# A minibinder on the helical face of a PRD domain-containing protein

The binder covers a helical surface of a PRD domain-containing protein from Bacillota, where aliphatic and aromatic side chains lie among a few polar and charged ones. It is a 72-residue minibinder that meets this surface with helix 2, helix 3 and the loop between them.

Target sequence: MNTSEKNSYLIIYVLLDFVRYVKELEKAATTEEEQKRIHEQCDLLQNYCGLYLKQTLGEREVSIFLKEIQDLLA

Starting binder: MEEEFSFEDALELLKDLKENFPNSDSFADELERVASRFRPVLVEKLKNGDDVSEEDLEVLVVFIEIAIDLSQ

The predicted pose of the binder on its target:
Amino acid sequence: MNTSEKNSYLIIYVLLDFVRYVKELEKAATTEEEQKRIHEQCDLLQNYCGLYLKQTLGEREVSIFLKEIQDLLA
Amino acid sequence: MEEEFSFEDALELLKDLKENFPNSDSFADELERVASRFRPVLVEKLKNGDDVSEEDLEVLVVFIEIAIDLSQ
């Protein structure tokens, strides 16, 4: 794996960590109102990161990011 | 009372990191250090009832821009 591919994976993991922490906060929310709000913020982060990955690294990297998100949700 | 690590602090650190490009191994560790410092800021903010702001998203963009620079 070349340096460009290593950097791509690094960024995906950094972004996934942000999503992971927000998702854990959503699970820990004590009210339905807070859970819904945090869920919407998590969706915002995922969509924003996915858009930027597509614009900068390409469709391949977006697919990896989405697969890793599916693993977080499982 | 801005005692906590802010988006401005994160942007400043990322700009310093970008200017002081180390080799890729050292750089990756430092990049993850900045991420680990900003992540609690974002989480605490959401915990306190504040939404993700445009500035918070700008921090994430700068992480991506640095990775693009490295991949070139």

All structures and outcomes described here are computed predictions about the interface, and none is measured. Each mutant is built from, and compared with, the working design, meaning the best so far. Residues belong to the binder unless marked as the target's.

## Contacts with the target's aromatic residues

Binding is first examined for the R37K, E54D and V61A mutant, and the predicted result is a gain over the starting design. Positions 37 and 54 make no lasting target contact before or after, while A61 in helix 3 lies against target Y48 and Y52, as the valine does. S71 loses contact with target S4. A smaller side chain may fit better beside the tyrosines, but the contacts do not explain the gain. All three changes are kept.

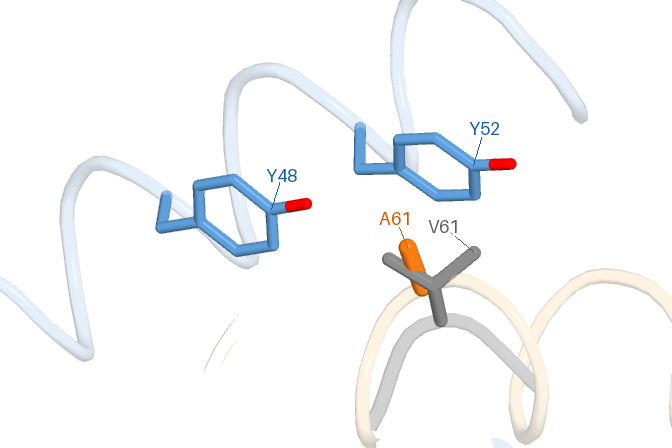
V61A beside target Y48 and Y52, with the old side chain gray, the new one orange and target residues blue. Only one of the repeated predictions is pictured each time, with dashes for its possible hydrogen bonds; the discussion ignores those that don't recur across predictions.

Modelling suggests that R39A with E65L greatly hinders recognition of the target. In the working design, R39 in helix 2 forms a salt bridge with target D17 and lies along target F18 and Y21, while E65 in helix 3 hydrogen-bonds to target Y52. Neither replacement can make those polar bonds, and the mutant has no reliable placement, so either change could be responsible.

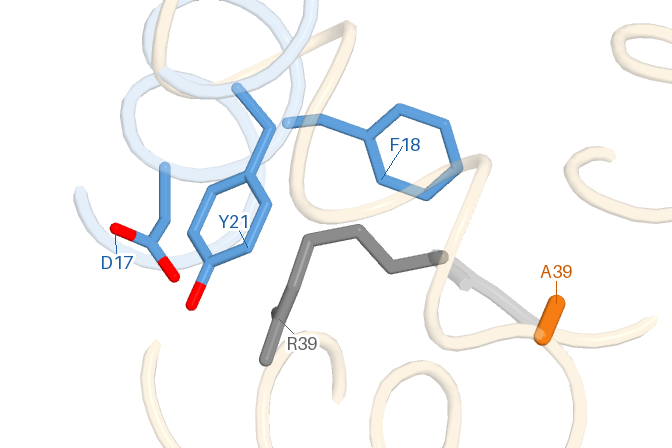
R39A overlaid on the working design's pose, with target D17, F18 and Y21.

For the L42I and I64R mutant, predicted binding is far weaker than that of the working design. L42 ordinarily touches target L45, and I64 sits against target L15 and Y52, but no dependable complex emerges for the mutant. A charge in the hydrophobic site at 64 seems the likelier cause, although it is not tested alone.

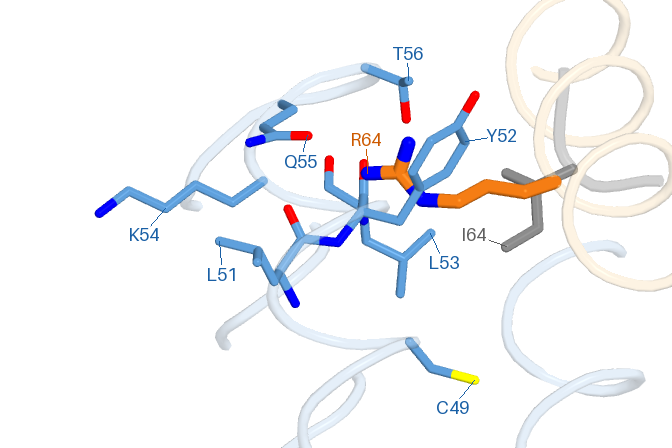
I64R superimposed on the working design's pose, near target C49, Y52, L53 and T56.

When R39K, D51N and F63L are examined together, the computed result is a loss. K39 keeps the salt bridge to target D17 but no longer reaches target Y21. In the loop, N51 makes a hydrogen bond to target R37 in place of a salt bridge, and L63 loses the phenylalanine's contact with target V14. Each conservative change thus gives something up, and any may contribute.

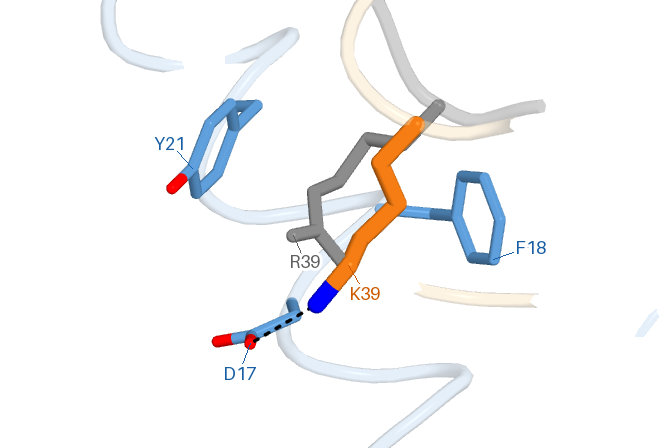
R39K with target D17, F18 and Y21.

The model indicates that E65I alone severely impairs recognition. Isoleucine cannot reproduce the glutamate's hydrogen bond to target Y52, and the binder's placement becomes uncertain. Together with the earlier mutant containing E65L, this suggests that position 65 suits a polar side chain.

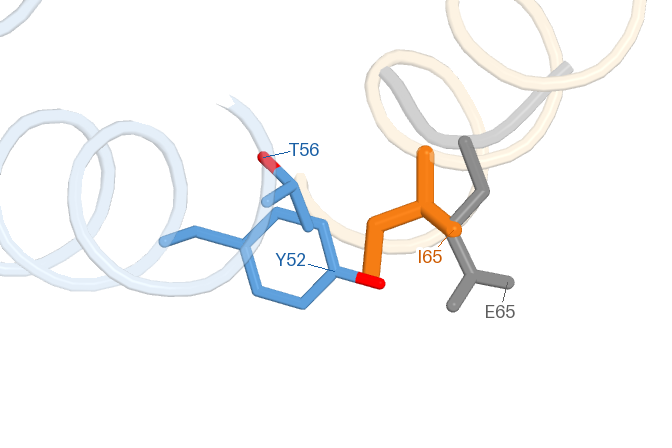
E65I laid onto the working design's pose, beside target Y52 and T56.

## The loop and its flanking helices

The L57Y mutant is assessed next, and its predicted binding is on par with the working design's. L57 in helix 3 touches target L44 and Y48, whereas the tyrosine touches target L45 and Y48 and hydrogen-bonds to the backbone of that leucine. Meanwhile L42 and V52 both lose target L45, so gains and losses may cancel. Leucine stays.

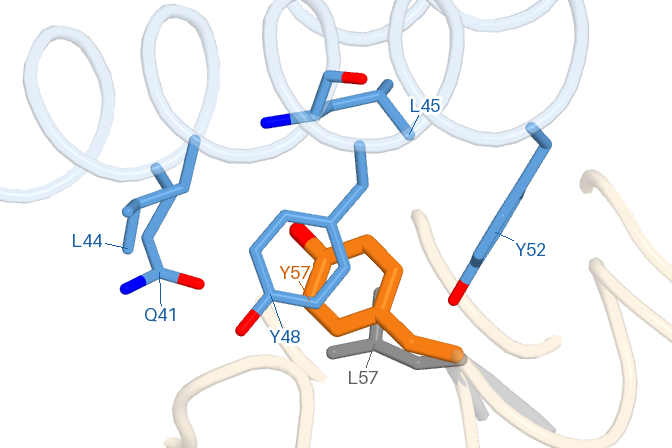
L57Y among target L44, L45, Y48 and Y52.

For V52I with I68A, the predicted result is a gain over the working design. I52 preserves the loop's backbone hydrogen bond to target Q41 and still touches target L44, though no longer target L45. A68 reaches target T56 and L57 just as the larger isoleucine does. Elsewhere, L31 gains target V14 and L60 gains target C49 and Y52, so the helices may settle more favorably. E65 loses its hydrogen bond to target Y52, implying that this bond alone does not explain the effect of E65I. Both changes are carried forward.

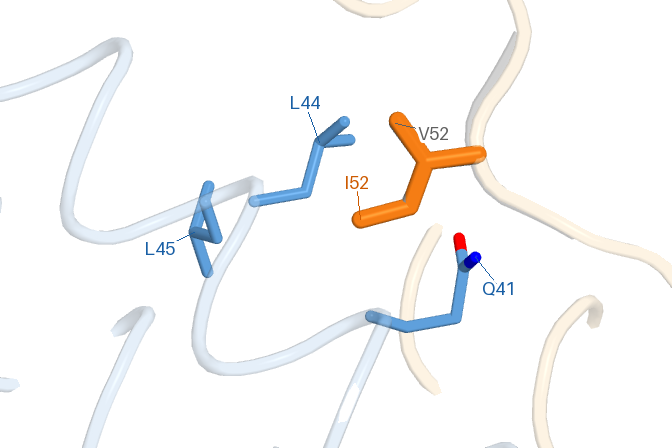
V52I with target Q41, L44 and L45.

Our model suggests that E32G, R39A and L42K together strongly hinder recognition. G32 removes a negative charge near target D17, A39 still touches target F18 and Y21, and K42 meets target F18 as the leucine does, so these contacts explain little. Glycine may destabilize helix 2, and lysine may be poorly accommodated in a nonpolar spot.

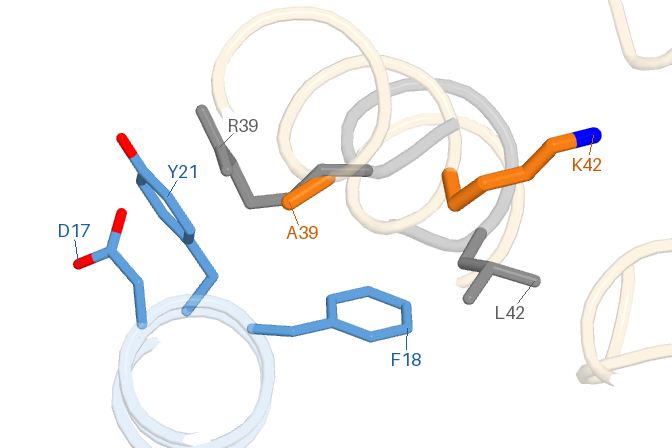
R39A and L42K with target D17, F18 and Y21.

With L60I, E65D and A67V, all in helix 3, modelled binding is stronger than that of the working design. Position 60 shifts from target C49 and Y52 to target F18, L45 and Y48. D65 restores the hydrogen bond to target Y52, and V67 adds target N7 to its contact with target I11. R39 also regains its salt bridge to target D17, which the preceding working design lacks. The benefit cannot be assigned to one change, and all three are kept.

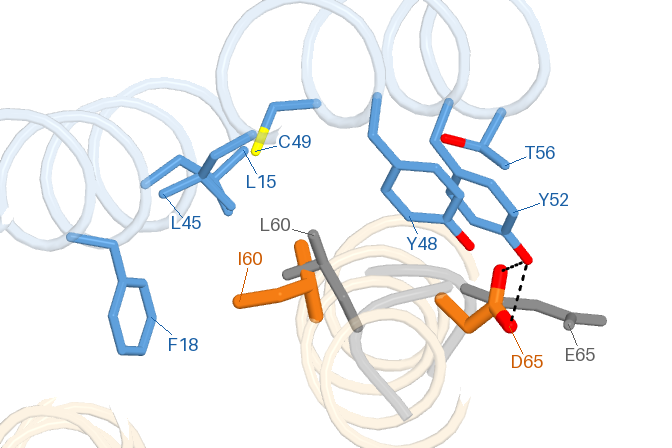
L60I and E65D near target F18, L45, Y48, C49 and Y52.

Binding is next examined for E32R, D51G and F63T, and the computed result is a large loss. R32 touches target L10 and relieves the like-charge pairing with target D17. However, G51 gives up the salt bridge to target R37, and T63 touches target I11 instead of target F18. Losing these ionic and aromatic contacts plausibly outweighs any benefit at 32.

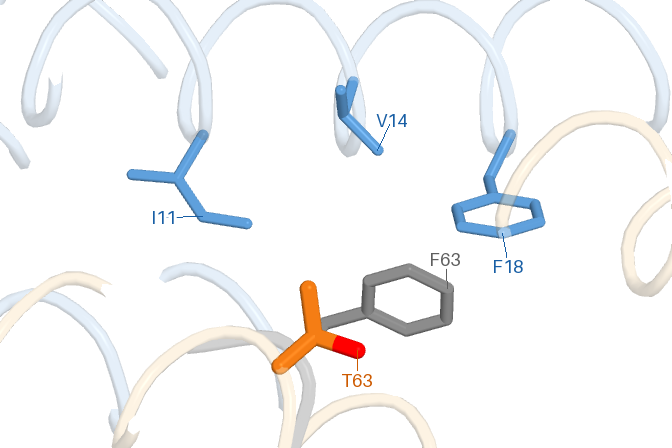
F63T with target I11, V14 and F18.

## From the start of helix 2 to the loop

The model suggests that L31F enhances recognition of the target. Leucine touches only target L10, whereas the phenylalanine ring spans target L10, I11 and V14. Nearby, A35 gains target V14 and F18, and E32 leaves the vicinity of target D17 to rest against target L10. This single change earns the credit, probably through fuller coverage of a hydrophobic patch, and joins the working design.

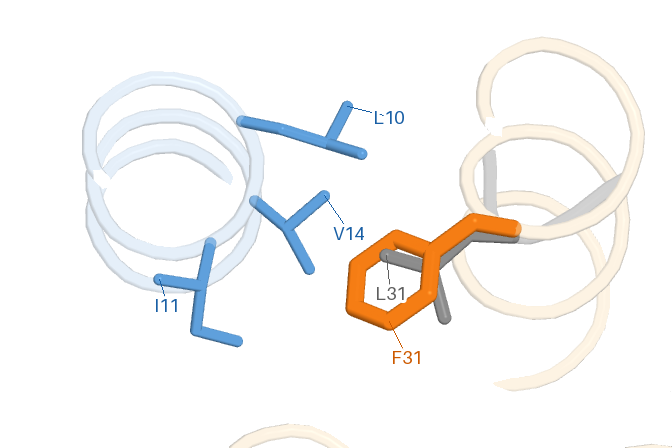
L31F with target L10, I11 and V14.

For the D51T, F63I and D69E mutant, binding is expected to be far weaker than the working design's. T51 stays against target Q41 but lacks the salt bridge to target R37. I63 retains target F18 and adds target I11, while position 69 remains out of steady contact. The missing charge is a plausible cause, although F27, A35 and V67 also lose hydrophobic contacts.

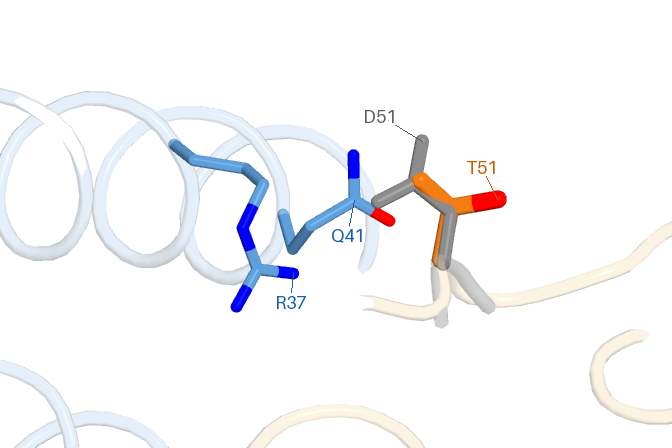
D51T with target R37 and Q41.

Combining V43L, G49F and D51E gives a large predicted loss. In the working design, V43 meets target Y21, G49 only grazes target R37, and D51 pairs with that arginine. The mutant cannot be placed reliably, so its contacts offer no explanation. Replacing a flexible loop glycine or lengthening the acid might distort the loop, and V43L may also contribute.

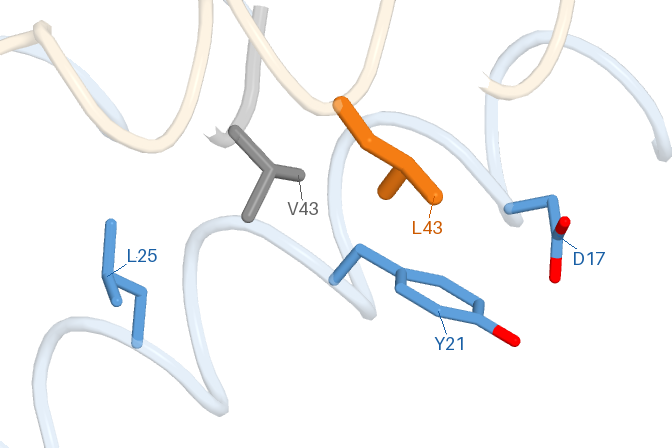
V43L overlaid on the working design's pose, with target D17, Y21 and L25.

Modelling indicates that F31M, D51Y and I64L together greatly impair recognition. M31 retains only target I11 from the patch that phenylalanine covers, and Y51 touches target R37 without offering a countercharge. L64 gives up target I11 while gaining target Y48 and C49. The new contacts apparently fail to compensate, though no change is isolated.

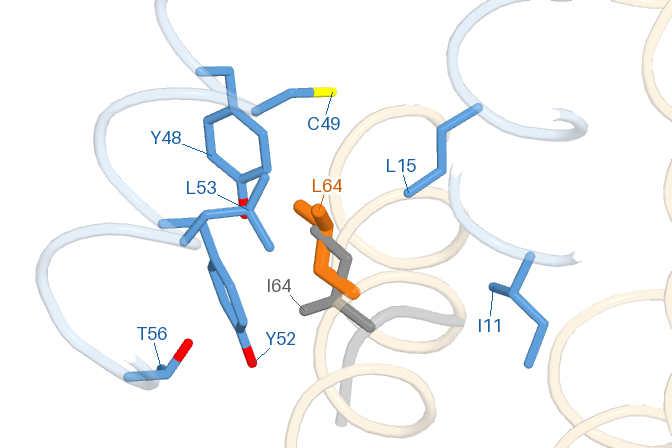
I64L among target I11, L15, Y48, C49, Y52 and L53.

The F31L, F38L and L42F mutant is assessed next, and its computed binding is far weaker. L31 falls back to target L10 alone, L38 keeps target F18, and F42 extends a marginal contact with that ring to target V22 and L45. Reversing L31F probably accounts for part of the loss, and the other changes may disturb how helix 2 sits.

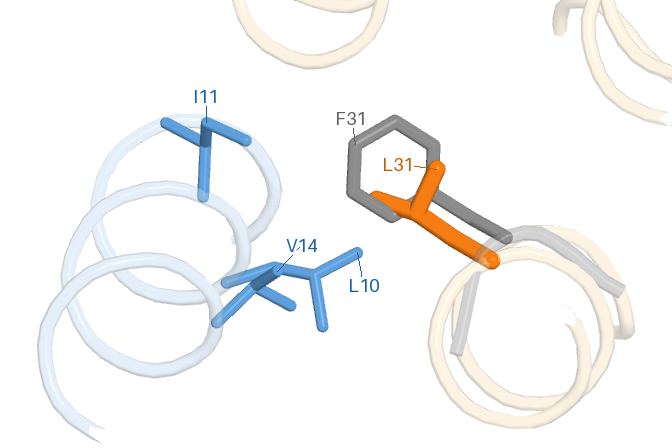
F31L with target L10, I11 and V14.

## Along helices 2 and 3

For K47R, D65E and I66T, the predicted result is a loss relative to the working design. R47 preserves the contact with target L25, E65 preserves the hydrogen bond to target Y52, and neither residue at 66 engages the target steadily. V67 loses target L57, but other contacts form, leaving the cause unclear.

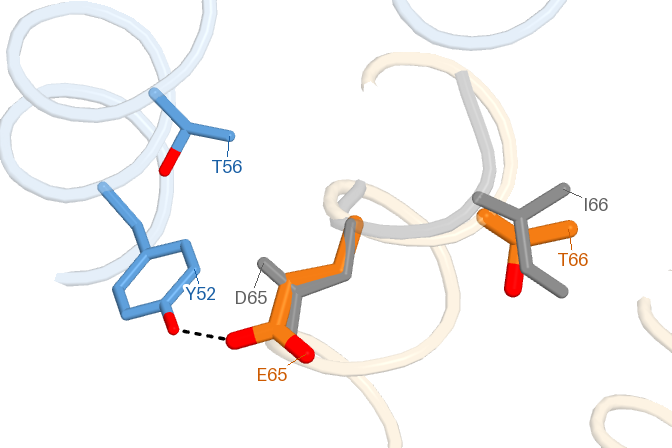
D65E and I66T with target Y52 and T56.

Our model suggests that R33K has little effect on recognition. Neither side chain at this helix 2 position holds a target contact, and the positive charge is conserved. The change is not kept.

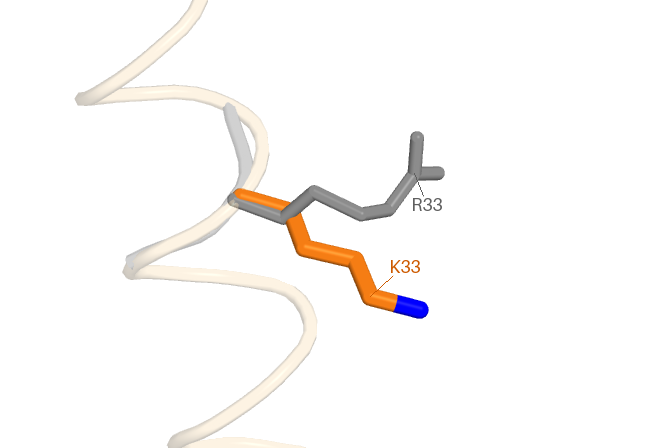
R33K, with no target residue near enough to draw.

Predicted binding of the S36K mutant is on par with that of the working design. Lysine, like serine, makes no persistent contact here, which may be why the added charge is tolerated. Serine is retained.

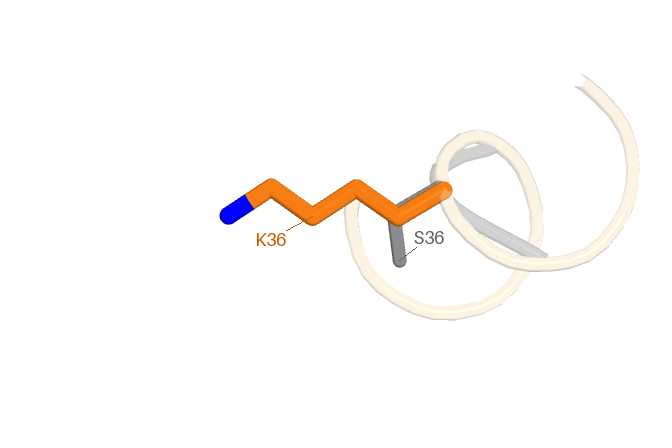
S36K, with no target residue within drawing range.

Binding is examined for V41L with D56A, and the computed result is parity with the working design. Neither position engages the target steadily before or after. V43 gains target L25 while D50 loses a backbone hydrogen bond to target R37, shifts that may offset each other. Neither change is adopted.

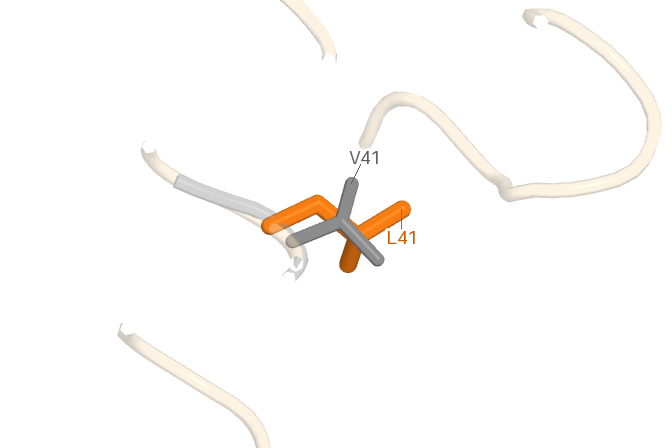
V41L, with no target residue close enough to show.

## The interface as a whole

The best design carries L31F, R37K, V52I, E54D, L60I, V61A, E65D, A67V and I68A. Its interface is modelled with confidence, and its predicted binding is far better than the starting design's.

Final binder: MEEEFSFEDALELLKDLKENFPNSDSFADEFERVASKFRPVLVEKLKNGDDISDEDLEVIAVFIDIVADLSQ

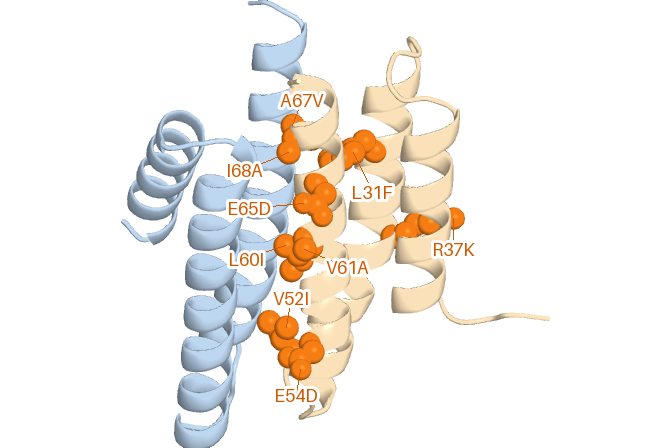
The final complex, with the target pale blue, the binder pale orange and side chains that differ from the start as orange spheres.

The predictions favor broad hydrophobic coverage of this target. The clearest evidence is for phenylalanine at 31, across target L10, I11 and V14. In the best design, F38, I60 and F63 surround target F18, I64 occupies the site formed by target I11, L15, Y52 and L53, and L57 and V67 extend the nonpolar face of helix 3. Alanine suffices at 61 and 68, though both arrive alongside other changes.

Around this center, the predictions favor arginine at 39 for target D17 and Y21, aspartate at 51 for target R37, and an acidic residue at 65, aspartate in the best design, beside target Y52. Every mutant replacing R39, D51 or F63 fares worse, although always with accompanying changes. The changes tried at 33, 36, 41 and 56 offer no predicted benefit. A design should avoid an aliphatic residue at 65 and, on less direct evidence, a positive charge at 42 or 64 or the loss of the aromatic ring at 31 or 63.